Tuning a helical minibinder against a bacterial DUF1641 protein

The target, a bacterial DUF1641 domain-containing protein: MVEKLKEDLTNNLEKALSTKELKEDEVKKTVAAVVEKFKDEIKPENIEEITDYLLQETKRITTKLGYDAGKVSSVVVEGFKEGLEIAGKGKELVKEFVKVSARSAKKAGLEMMKLPLTFFSSFIEGLKEK

The starting binder, 68 residues long: SAAERNAAIRRRIDSLTTEEDLRRLASELMLYFADNEPDADAIRVLKDLDRKTQRAAREREAAERRNQ

The predicted pose of the binder on its target:
């Protein structure tokens, strides 16, 4: 259920970010774990909705807690992508997520150039020639 | 035309030298090609940008280590 997925993303993200210092690997792993838990709920028709929610919540939480929203959003996006890969989602869904994450990050008001370099590489890989 | 677009992008890549400028262009193109299917030449142009951006990142990191 997408609503439970959203709730878990918020709760786990708040928990992982409510520390004395930013632990990027822990944030990434936390997001990946939620994605894996709800792997059967993530589909092409709803991945933009989920990604919009994820980045809006990341922006909200980081602003509340005083973290750099762009840096944390980059970690969160990488964690989501890793979760999809670990869950064995098809290459096409991972490609769609990367494309959508760029649009969703822009909609949330994030600095697009702070996305990890690996996302540009992954984006290109998803556009590969046939 | 797609050929004119790709040539313009390649000229922009050639004119940029810093990691920051290259990442800004990469971000712009990611948004554009998320909604506009690239042809084979556009994919090659994007791969060239990726390599140049990674090189610029490695050069910045190396320079930072020398200055510590």
């Amino acid at each position: 259920m997408v609503e439970k997925l959203k709730e878990d993303l918020t709760n786990n993200l708040e928990k992982a970010l409510s520390t004395k210092e930013l632990k990027e690997d822990e944030v990434k792993k936390t997001v990946a774990a939620v994605v894996e838990k709800f792997k059967d709920e993530i589909k092409p028709e709803n991945i933009e909705e989920i990604t919009d929610y994820l980045l809006q919540e990341t922006k909200r939480i980081t602003t509340k807690l005083g973290y750099d929203a762009g840096k944390v959003s980059s970690v969160v996006v990488e964690g989501f992508k890793e979760g999809l890969e670990i869950a064995g989602k098809g290459k096409e869904l991972v490609k769609e997520f990367v494309k959508v994450s760029a649009r969703s990050a822009k909609k949330a008001g994030l600095e697009m150039m702070k996305l990890p370099l690996t996302f540009f590489s992954s984006f290109i890989e998803g556009l590969k020639e046939k | 035309s797609a050929a004119e677009r790709n040539a313009a992008i390649r000229r922009r890549i050639d004119s940029l030298t810093t990691e920051e400028d290259l990442r800004r262009l990469a971000s712009e193109l990611m948004l554009y090609f998320a909604d506009n299917e690239p042809d084979a030449d556009a994919i090659r142009v994007l791969k060239d940008l990726d390599r140049k951006t990674q090189r610029a990142a490695r050069e910045r990191e190396a320079a930072e280590r020398r200055n510590q």

The site is a mostly helical surface where the target's Met112, Leu117, Phe119, Phe120, Phe123, Ile124 and Leu127 offer nonpolar packing, flanked by positive residues such as Arg103, Lys106 and Lys128. The binder meets it with its second and third helices and the loop between them. Residues numbered above 68 always belong to the target, and all others mentioned are the binder's.

All structures and binding effects here are computed, and none has been tested experimentally. Each variant is built on and compared with the reference, the best design so far.

F33K replaces a second-helix phenylalanine that rests against the target's Phe123. It is worth a look because it is predicted to impair binding. Lysine still reaches Phe123, but a flexible, charged chain is probably a poorer partner for that ring.

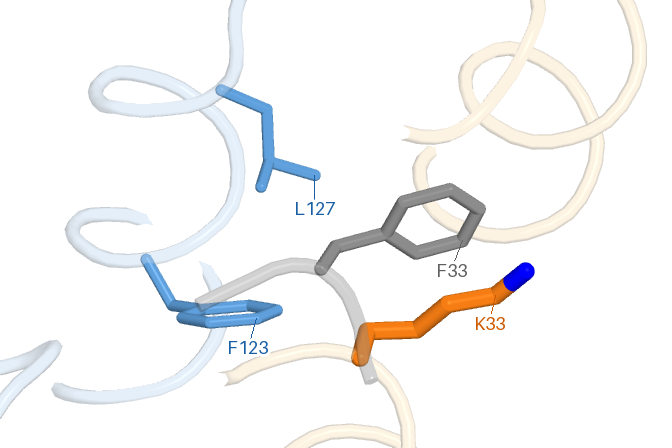
F33K beside target Phe123 and Leu127, with the old side chain gray, the new one orange and target residues blue. The close-ups each come from a single predicted structure, whose polar contacts are dashed; the discussion ignores those that don't recur across predictions.

L49K/D50E changes third-helix neighbors that both touch Phe120, with Asp50 also contacting Ile124 and hydrogen bonding to Ser121. In their presence, predicted binding appears greatly diminished. No reliable bound arrangement emerges, so there are no new contacts to interpret, though a charge replacing Leu49 could plausibly disrupt nonpolar packing.

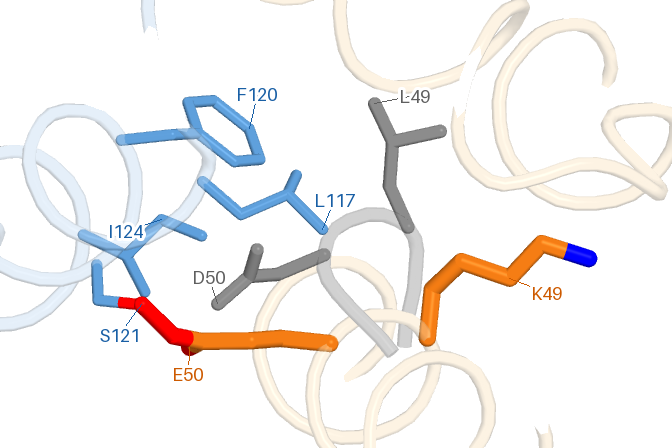
L49K/D50E with target Leu117, Phe120, Ser121 and Ile124.

E20A/M30Y/A40Q alters Glu20, which grazes Met113, Ala40, which has no lasting target contact, and Met30, which lies against Phe119, Phe120 and Phe123. The computed result is rough parity with the reference. Tyr30 keeps those aromatic partners and hydrogen bonds to the backbone of Val98 and Ala102, while Ala20 and Gln40 stay clear. The pocket seems to accept a ring here, without net benefit in this combination.

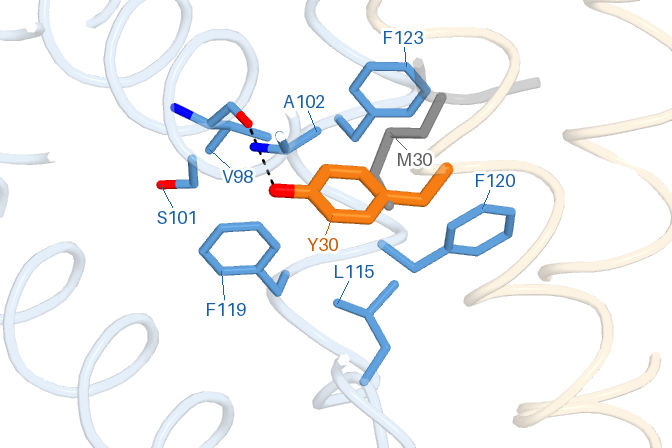
M30Y among target Val98, Ala102, Phe119, Phe120 and Phe123.

E19Q/D35E/L49K changes Glu19, at the edge of Leu117, along with Asp35, salt-bridged to Arg103, and Leu49, against Phe120. The predicted change in binding is a large decrease. Again the complex cannot be placed with confidence. L49K is common to both such cases and is the natural suspect, although it is never tested alone.

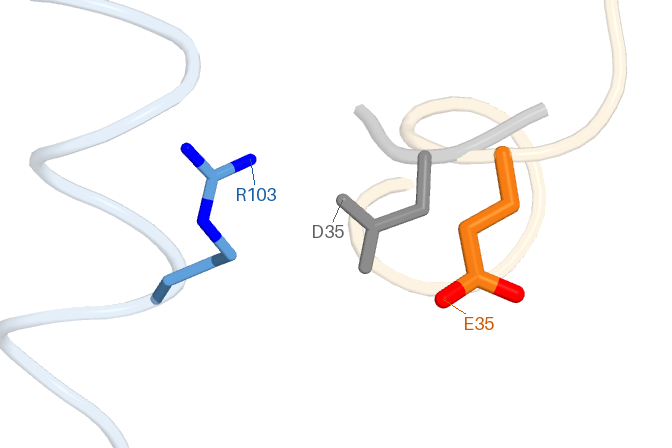
D35E near target Arg103, with the variant laid onto the earlier design's pose.

L31F enlarges a second-helix leucine touching Ala102, Lys106 and Met112. It would seem to leave predicted affinity about where it was. The ring keeps Ala102 and Lys106 but exchanges Met112 for Ala105, Glu111 and Leu115, apparently an even trade.

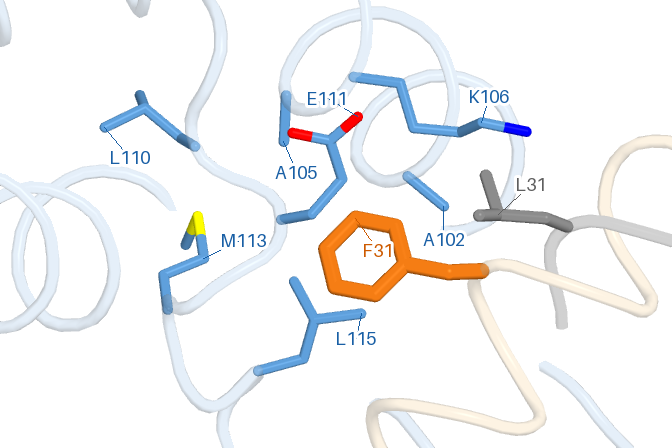
L31F with target Ala102, Ala105, Lys106, Glu111 and Leu115.

E19R/A34E/D50L replaces the peripheral Glu19, Ala34 against Phe123, and Asp50, the hydrogen-bond partner of Ser121. The set is predicted to impair binding. Arg19 finds no stable contact, and Leu50 sits against Phe120, Ser121 and Ile124. Glu34 leaves Phe123 and pairs with Arg103, while Asp35 loses that salt bridge and Gln54 its bond to Ser121. The new acid may merely displace an existing one, but the substitutions cannot be separated.

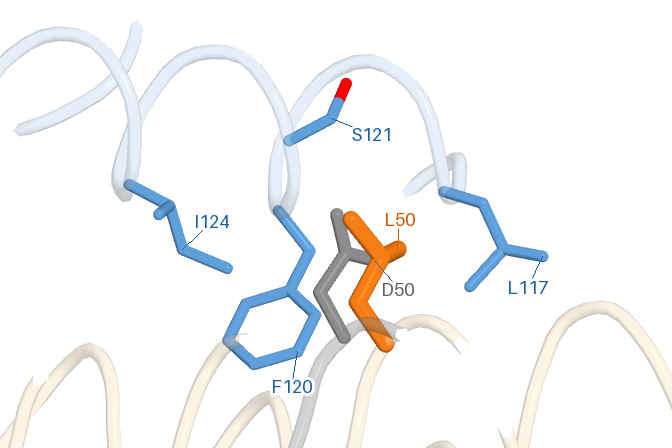
D50L with target Leu117, Phe120, Ser121 and Ile124.

A26L lengthens a small second-helix residue facing Phe120. With it, modeled binding appears enhanced, and it joins the reference. Leu26 keeps the same partner, Ser27 now meets Phe120 too, and Met30 reaches Ala102, although Leu46 and Leu49 lose Phe120 and Phe33 draws away from Phe123. Leucine probably covers the aromatic ring more fully than a methyl group can.

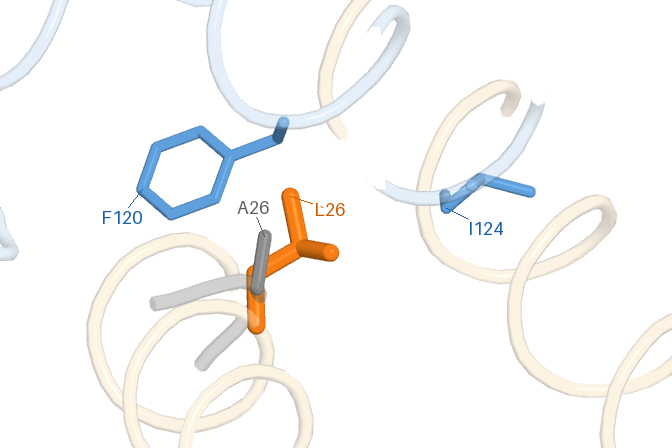
A26L beside target Phe120 and Ile124.

M30Y/D35W replaces Met30, nestled among Ala102 and the phenylalanines, and Asp35, paired with Arg103. The computed result is a large loss relative to the reference. Tyr30 makes its backbone hydrogen bonds again, but Trp35 can only lean on Arg103 and Lys106. Ser27 loses its packing, and Arg23 its bond to Met113. Since tyrosine was tolerated earlier, the missing salt bridge is a likely cost, though Tyr30 may also fit less well alongside Leu26.

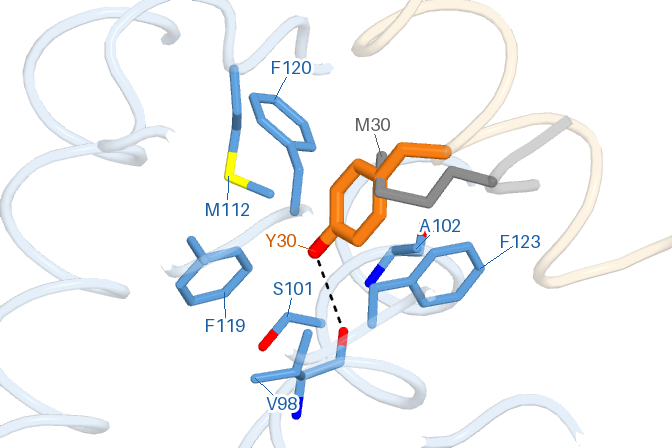
M30Y among target Val98, Ala102, Met112, Phe119, Phe120 and Phe123.

L31E puts an acid where leucine touches Lys106 and Met112. Predicted binding shows a large decrease. Despite the positive residues nearby, Glu31 holds no steady contact, and the salt bridges from the binder's loop residue Glu37 to Lys95 and Lys99 vanish. Given that phenylalanine was tolerated, this position seems to need nonpolar bulk.

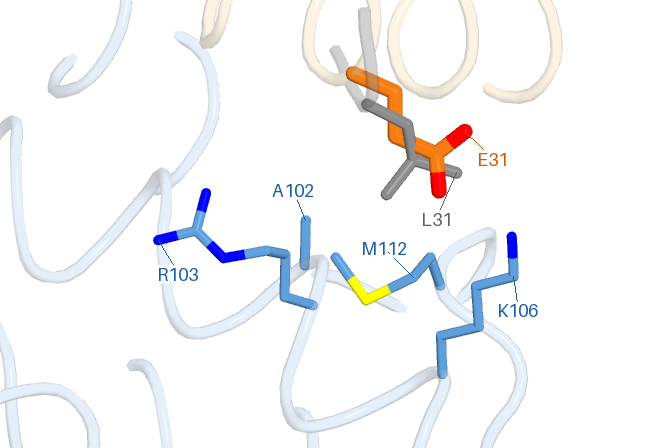
L31E with target Ala102, Arg103, Lys106 and Met112.

R23Y/M30I/D35E changes Met30 in its aromatic pocket, Asp35 opposite Arg103, and Arg23, which touches Leu117 and hydrogen bonds to the backbone of Met113 and Leu115. Predicted affinity ends up much lower. Tyr23 adds packing but keeps only the Leu115 bond, Ile30 misses Ala102 and Phe119, and Glu35 hardly reaches Arg103. Each loosens an existing interaction, so the cost may be shared.

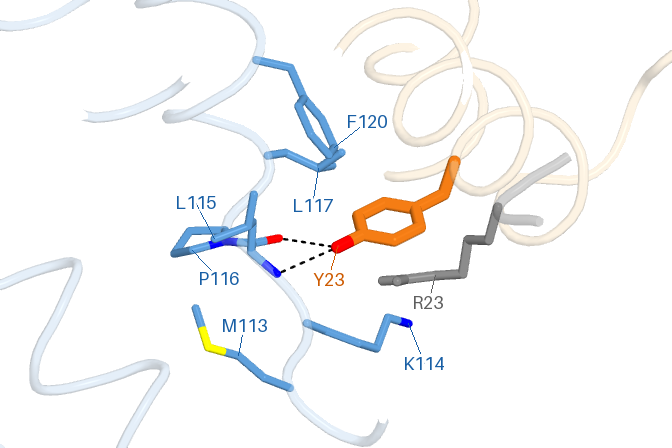
R23Y with target Met113, Lys114, Leu115, Leu117 and Phe120.

R23Y/D35E/Q54E again replaces backbone-binding Arg23 and salt-bridging Asp35, along with third-helix Gln54, which brushes Leu117 and Ser121. It is predicted to impair binding severely. Here Glu35 does pair with Arg103 and Glu54 touches Leu117, while Tyr23 once more lacks the Met113 bond. That points toward the loss of arginine, whose guanidinium can donate several hydrogen bonds, without isolating it.

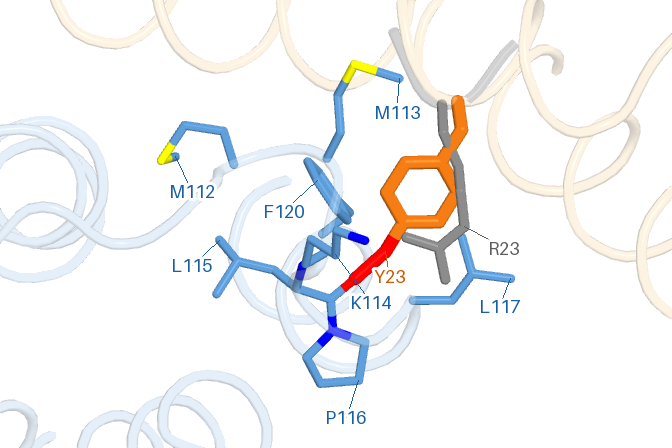
R23Y with target Met112, Met113, Leu115, Leu117 and Phe120.

V45I extends a third-helix valine that has no regular contact with the target. In its presence, modeled binding appears essentially unaffected. Isoleucine makes no such contact either, which probably explains the indifference.

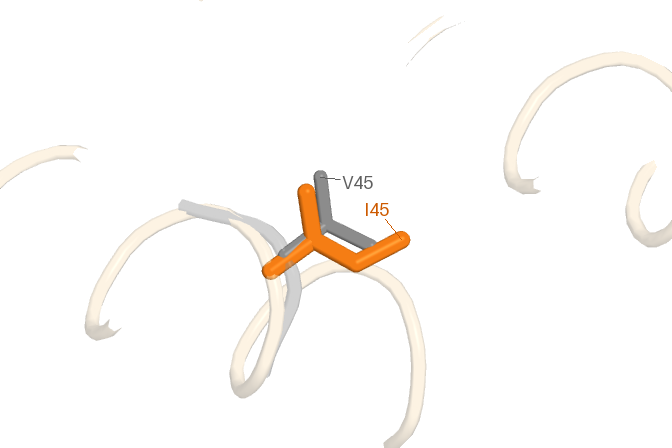
V45I, with no target residue close enough to be drawn.

F33L/P38N changes Phe33, now only skimming Phe123 and Leu127, and the loop's Pro38, which rests on Leu127. The computed result is a loss relative to the reference. Leu33 contacts both of those target residues, but Asn38 falls out of contact, Met30 loses Phe119 and Glu37 loses Lys95. Proline may provide both a nonpolar surface and useful loop rigidity.

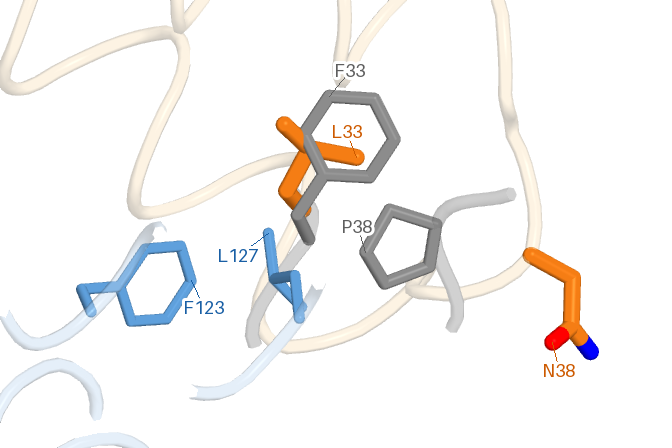
F33L/P38N near target Phe123 and Leu127.

Q54K/A57V alters two third-helix residues that lightly touch Leu117, with Gln54 also close to Ser121. The predicted change in binding is an increase, and both are carried forward. Lys54 hydrogen bonds to Ser121, and Lys54, Val57 and Thr53 all settle against Leu117. Better coverage of that leucine is a plausible reason, with credit belonging to the pair.

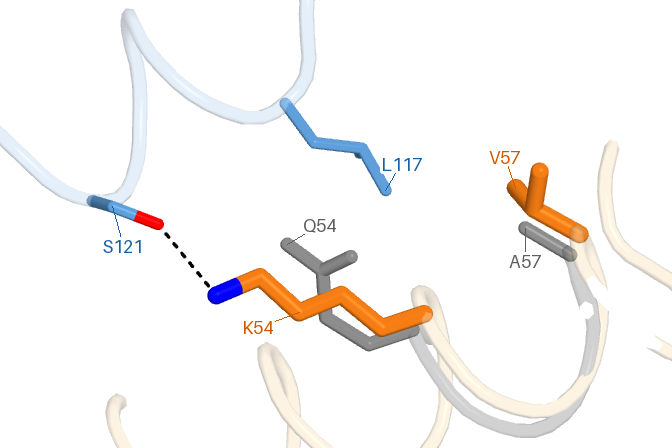
Q54K/A57V beside target Leu117 and Ser121.

L26V/A34V/K54Y replaces Leu26 against Phe120, Lys54 against Leu117 and Ser121, and Ala34, which touches Lys99 and Phe123 and bonds to Arg103 through its backbone. It would seem to leave predicted affinity lower. Both valines keep their partners and add others, but the binder shifts, Tyr54 disengages and Arg23 loses its Leu115 bond. The displaced interactions apparently outweigh the added packing.

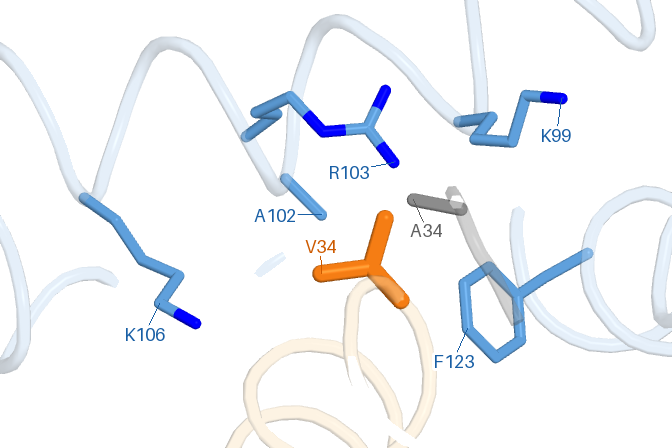
A34V with target Lys99, Ala102, Arg103, Lys106 and Phe123.

R23I/R24W/L46F changes backbone-binding Arg23, its neighbor Arg24 against Met113, and third-helix Leu46 against Ile124. Together they are predicted to impair binding. Ile23 and Trp24 both touch Met113, and Phe46 adds Phe123, while Thr53 loses Leu117. Isoleucine's side chain cannot hydrogen bond, and extra nonpolar contact probably fails to compensate.

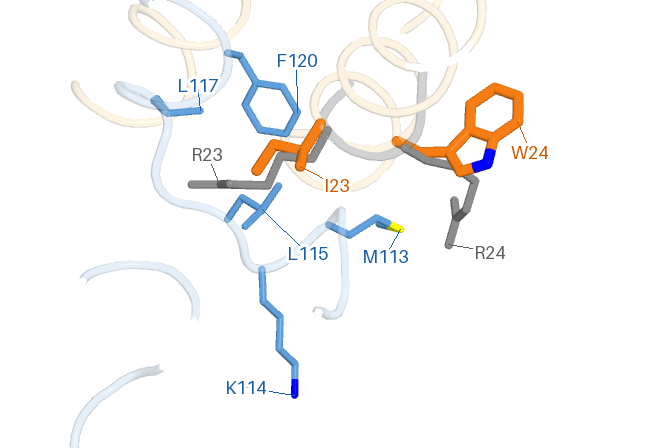
R23I/R24W with target Met113, Lys114, Leu115 and Leu117.

R12L/K47E/D50L replaces first-helix Arg12, which makes no sustained target contact, Lys47, on Ile124 and near the like-charged Lys128, and Asp50, touching Ile124 and bonded to Ser121. With these, modeled binding appears enhanced, and all three enter the reference. Glu47 forms a salt bridge with Lys128, Leu50 lies across Leu117, Ser121 and Ile124, and Leu12 stays off the interface. Turning repulsion into attraction likely helps, even as the hydrogen bonds to Ser121 go. D50L appeared earlier in a weaker-ranked variant, so its own contribution is uncertain.

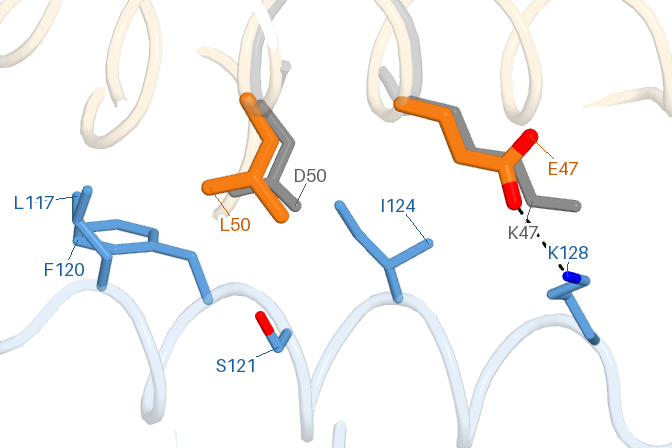
K47E/D50L with target Leu117, Phe120, Ser121, Ile124 and Lys128.

R23M/R24F/E47L removes the charges from Arg23, bonded to the target backbone, Arg24, against Met113, and Glu47, paired with Lys128. The computed result is a loss relative to the reference. Met23 finds Leu117 and Phe120, Phe24 keeps Met113, and Leu47 meets Ile124. These nonpolar contacts seem a poor exchange for the hydrogen bonds and salt bridge.

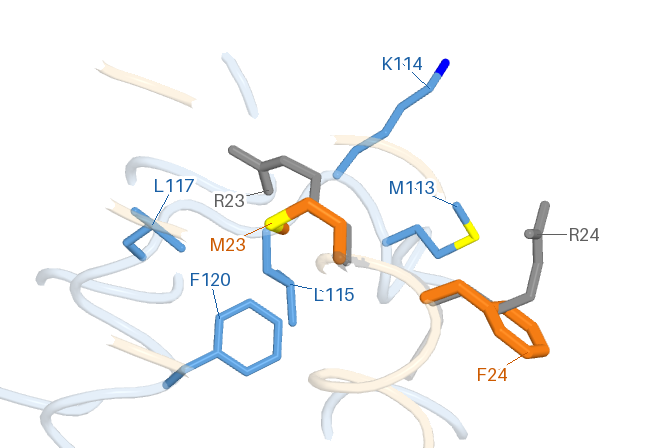
R23M/R24F with target Met113, Leu115, Leu117 and Phe120.

M30A/A34L shrinks Met30, which spans Ala102 and the phenylalanines, and enlarges Ala34, beside Lys99 and Phe123. Predicted binding shows a large decrease. Ala30 no longer reaches Ala102 or Phe119, and Leu34 touches Arg103 without the former backbone hydrogen bond. An underfilled pocket and crowding one helical turn away could both contribute.

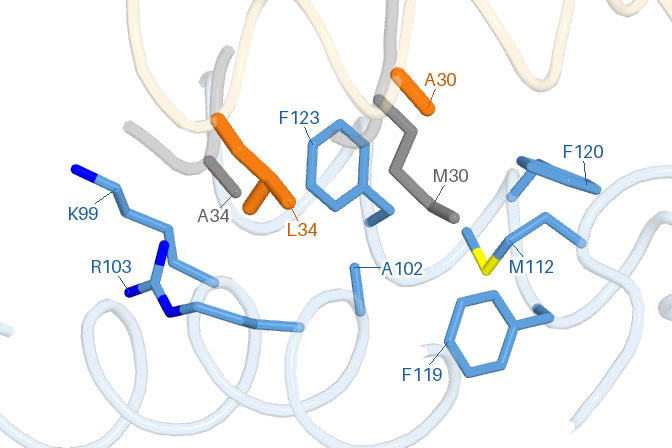
M30A/A34L with target Lys99, Ala102, Arg103, Phe119, Phe120 and Phe123.

The best design overall carries R12L/A26L/K47E/D50L/Q54K/A57V. It is predicted to bind far better than the start, with a confidently modeled interface.

Its sequence: SAAERNAAIRRLIDSLTTEEDLRRLLSELMLYFADNEPDADAIRVLEDLLRKTKRAVREREAAERRNQ

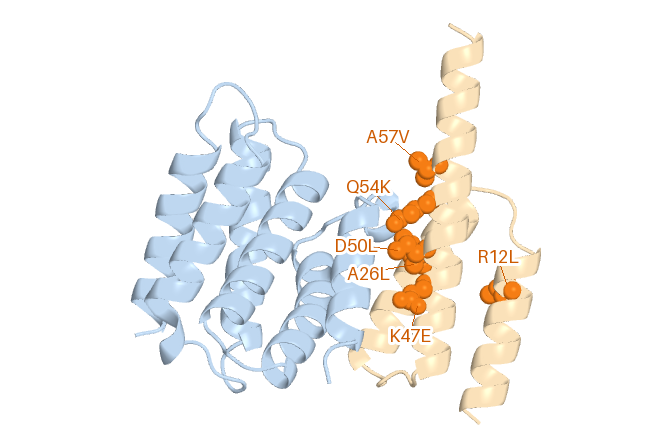
The final complex, with the target pale blue, the binder pale orange and side chains that differ from the start as orange spheres.

The predictions favor a nonpolar center on the binder's second helix: leucine at 26 against Phe120, a long side chain such as methionine at 30 among the target's phenylalanines, and leucine or phenylalanine at 31. On the third helix, they favor covering Leu117 and Ile124, as Leu46, Leu50, Thr53 and Lys54 do, while Pro38 in the loop meets Leu127.

Around that center, the models prefer specific polar partners: Arg23 for the backbone of Met113 and Leu115, Asp35 for Arg103, and Glu47 for Lys128. Glu37 also pairs with Lys95 and Lys99, though it is never varied. Alanine at 34 keeps a close approach to the target.

The predictions disfavor an acid at 31 and lysine at 33. On less direct evidence, since these substitutions come in groups, they also argue against lysine at 49, shortening Met30, enlarging Ala34, replacing Pro38, and trading Arg23, Asp35 or Glu47 for hydrophobic bulk.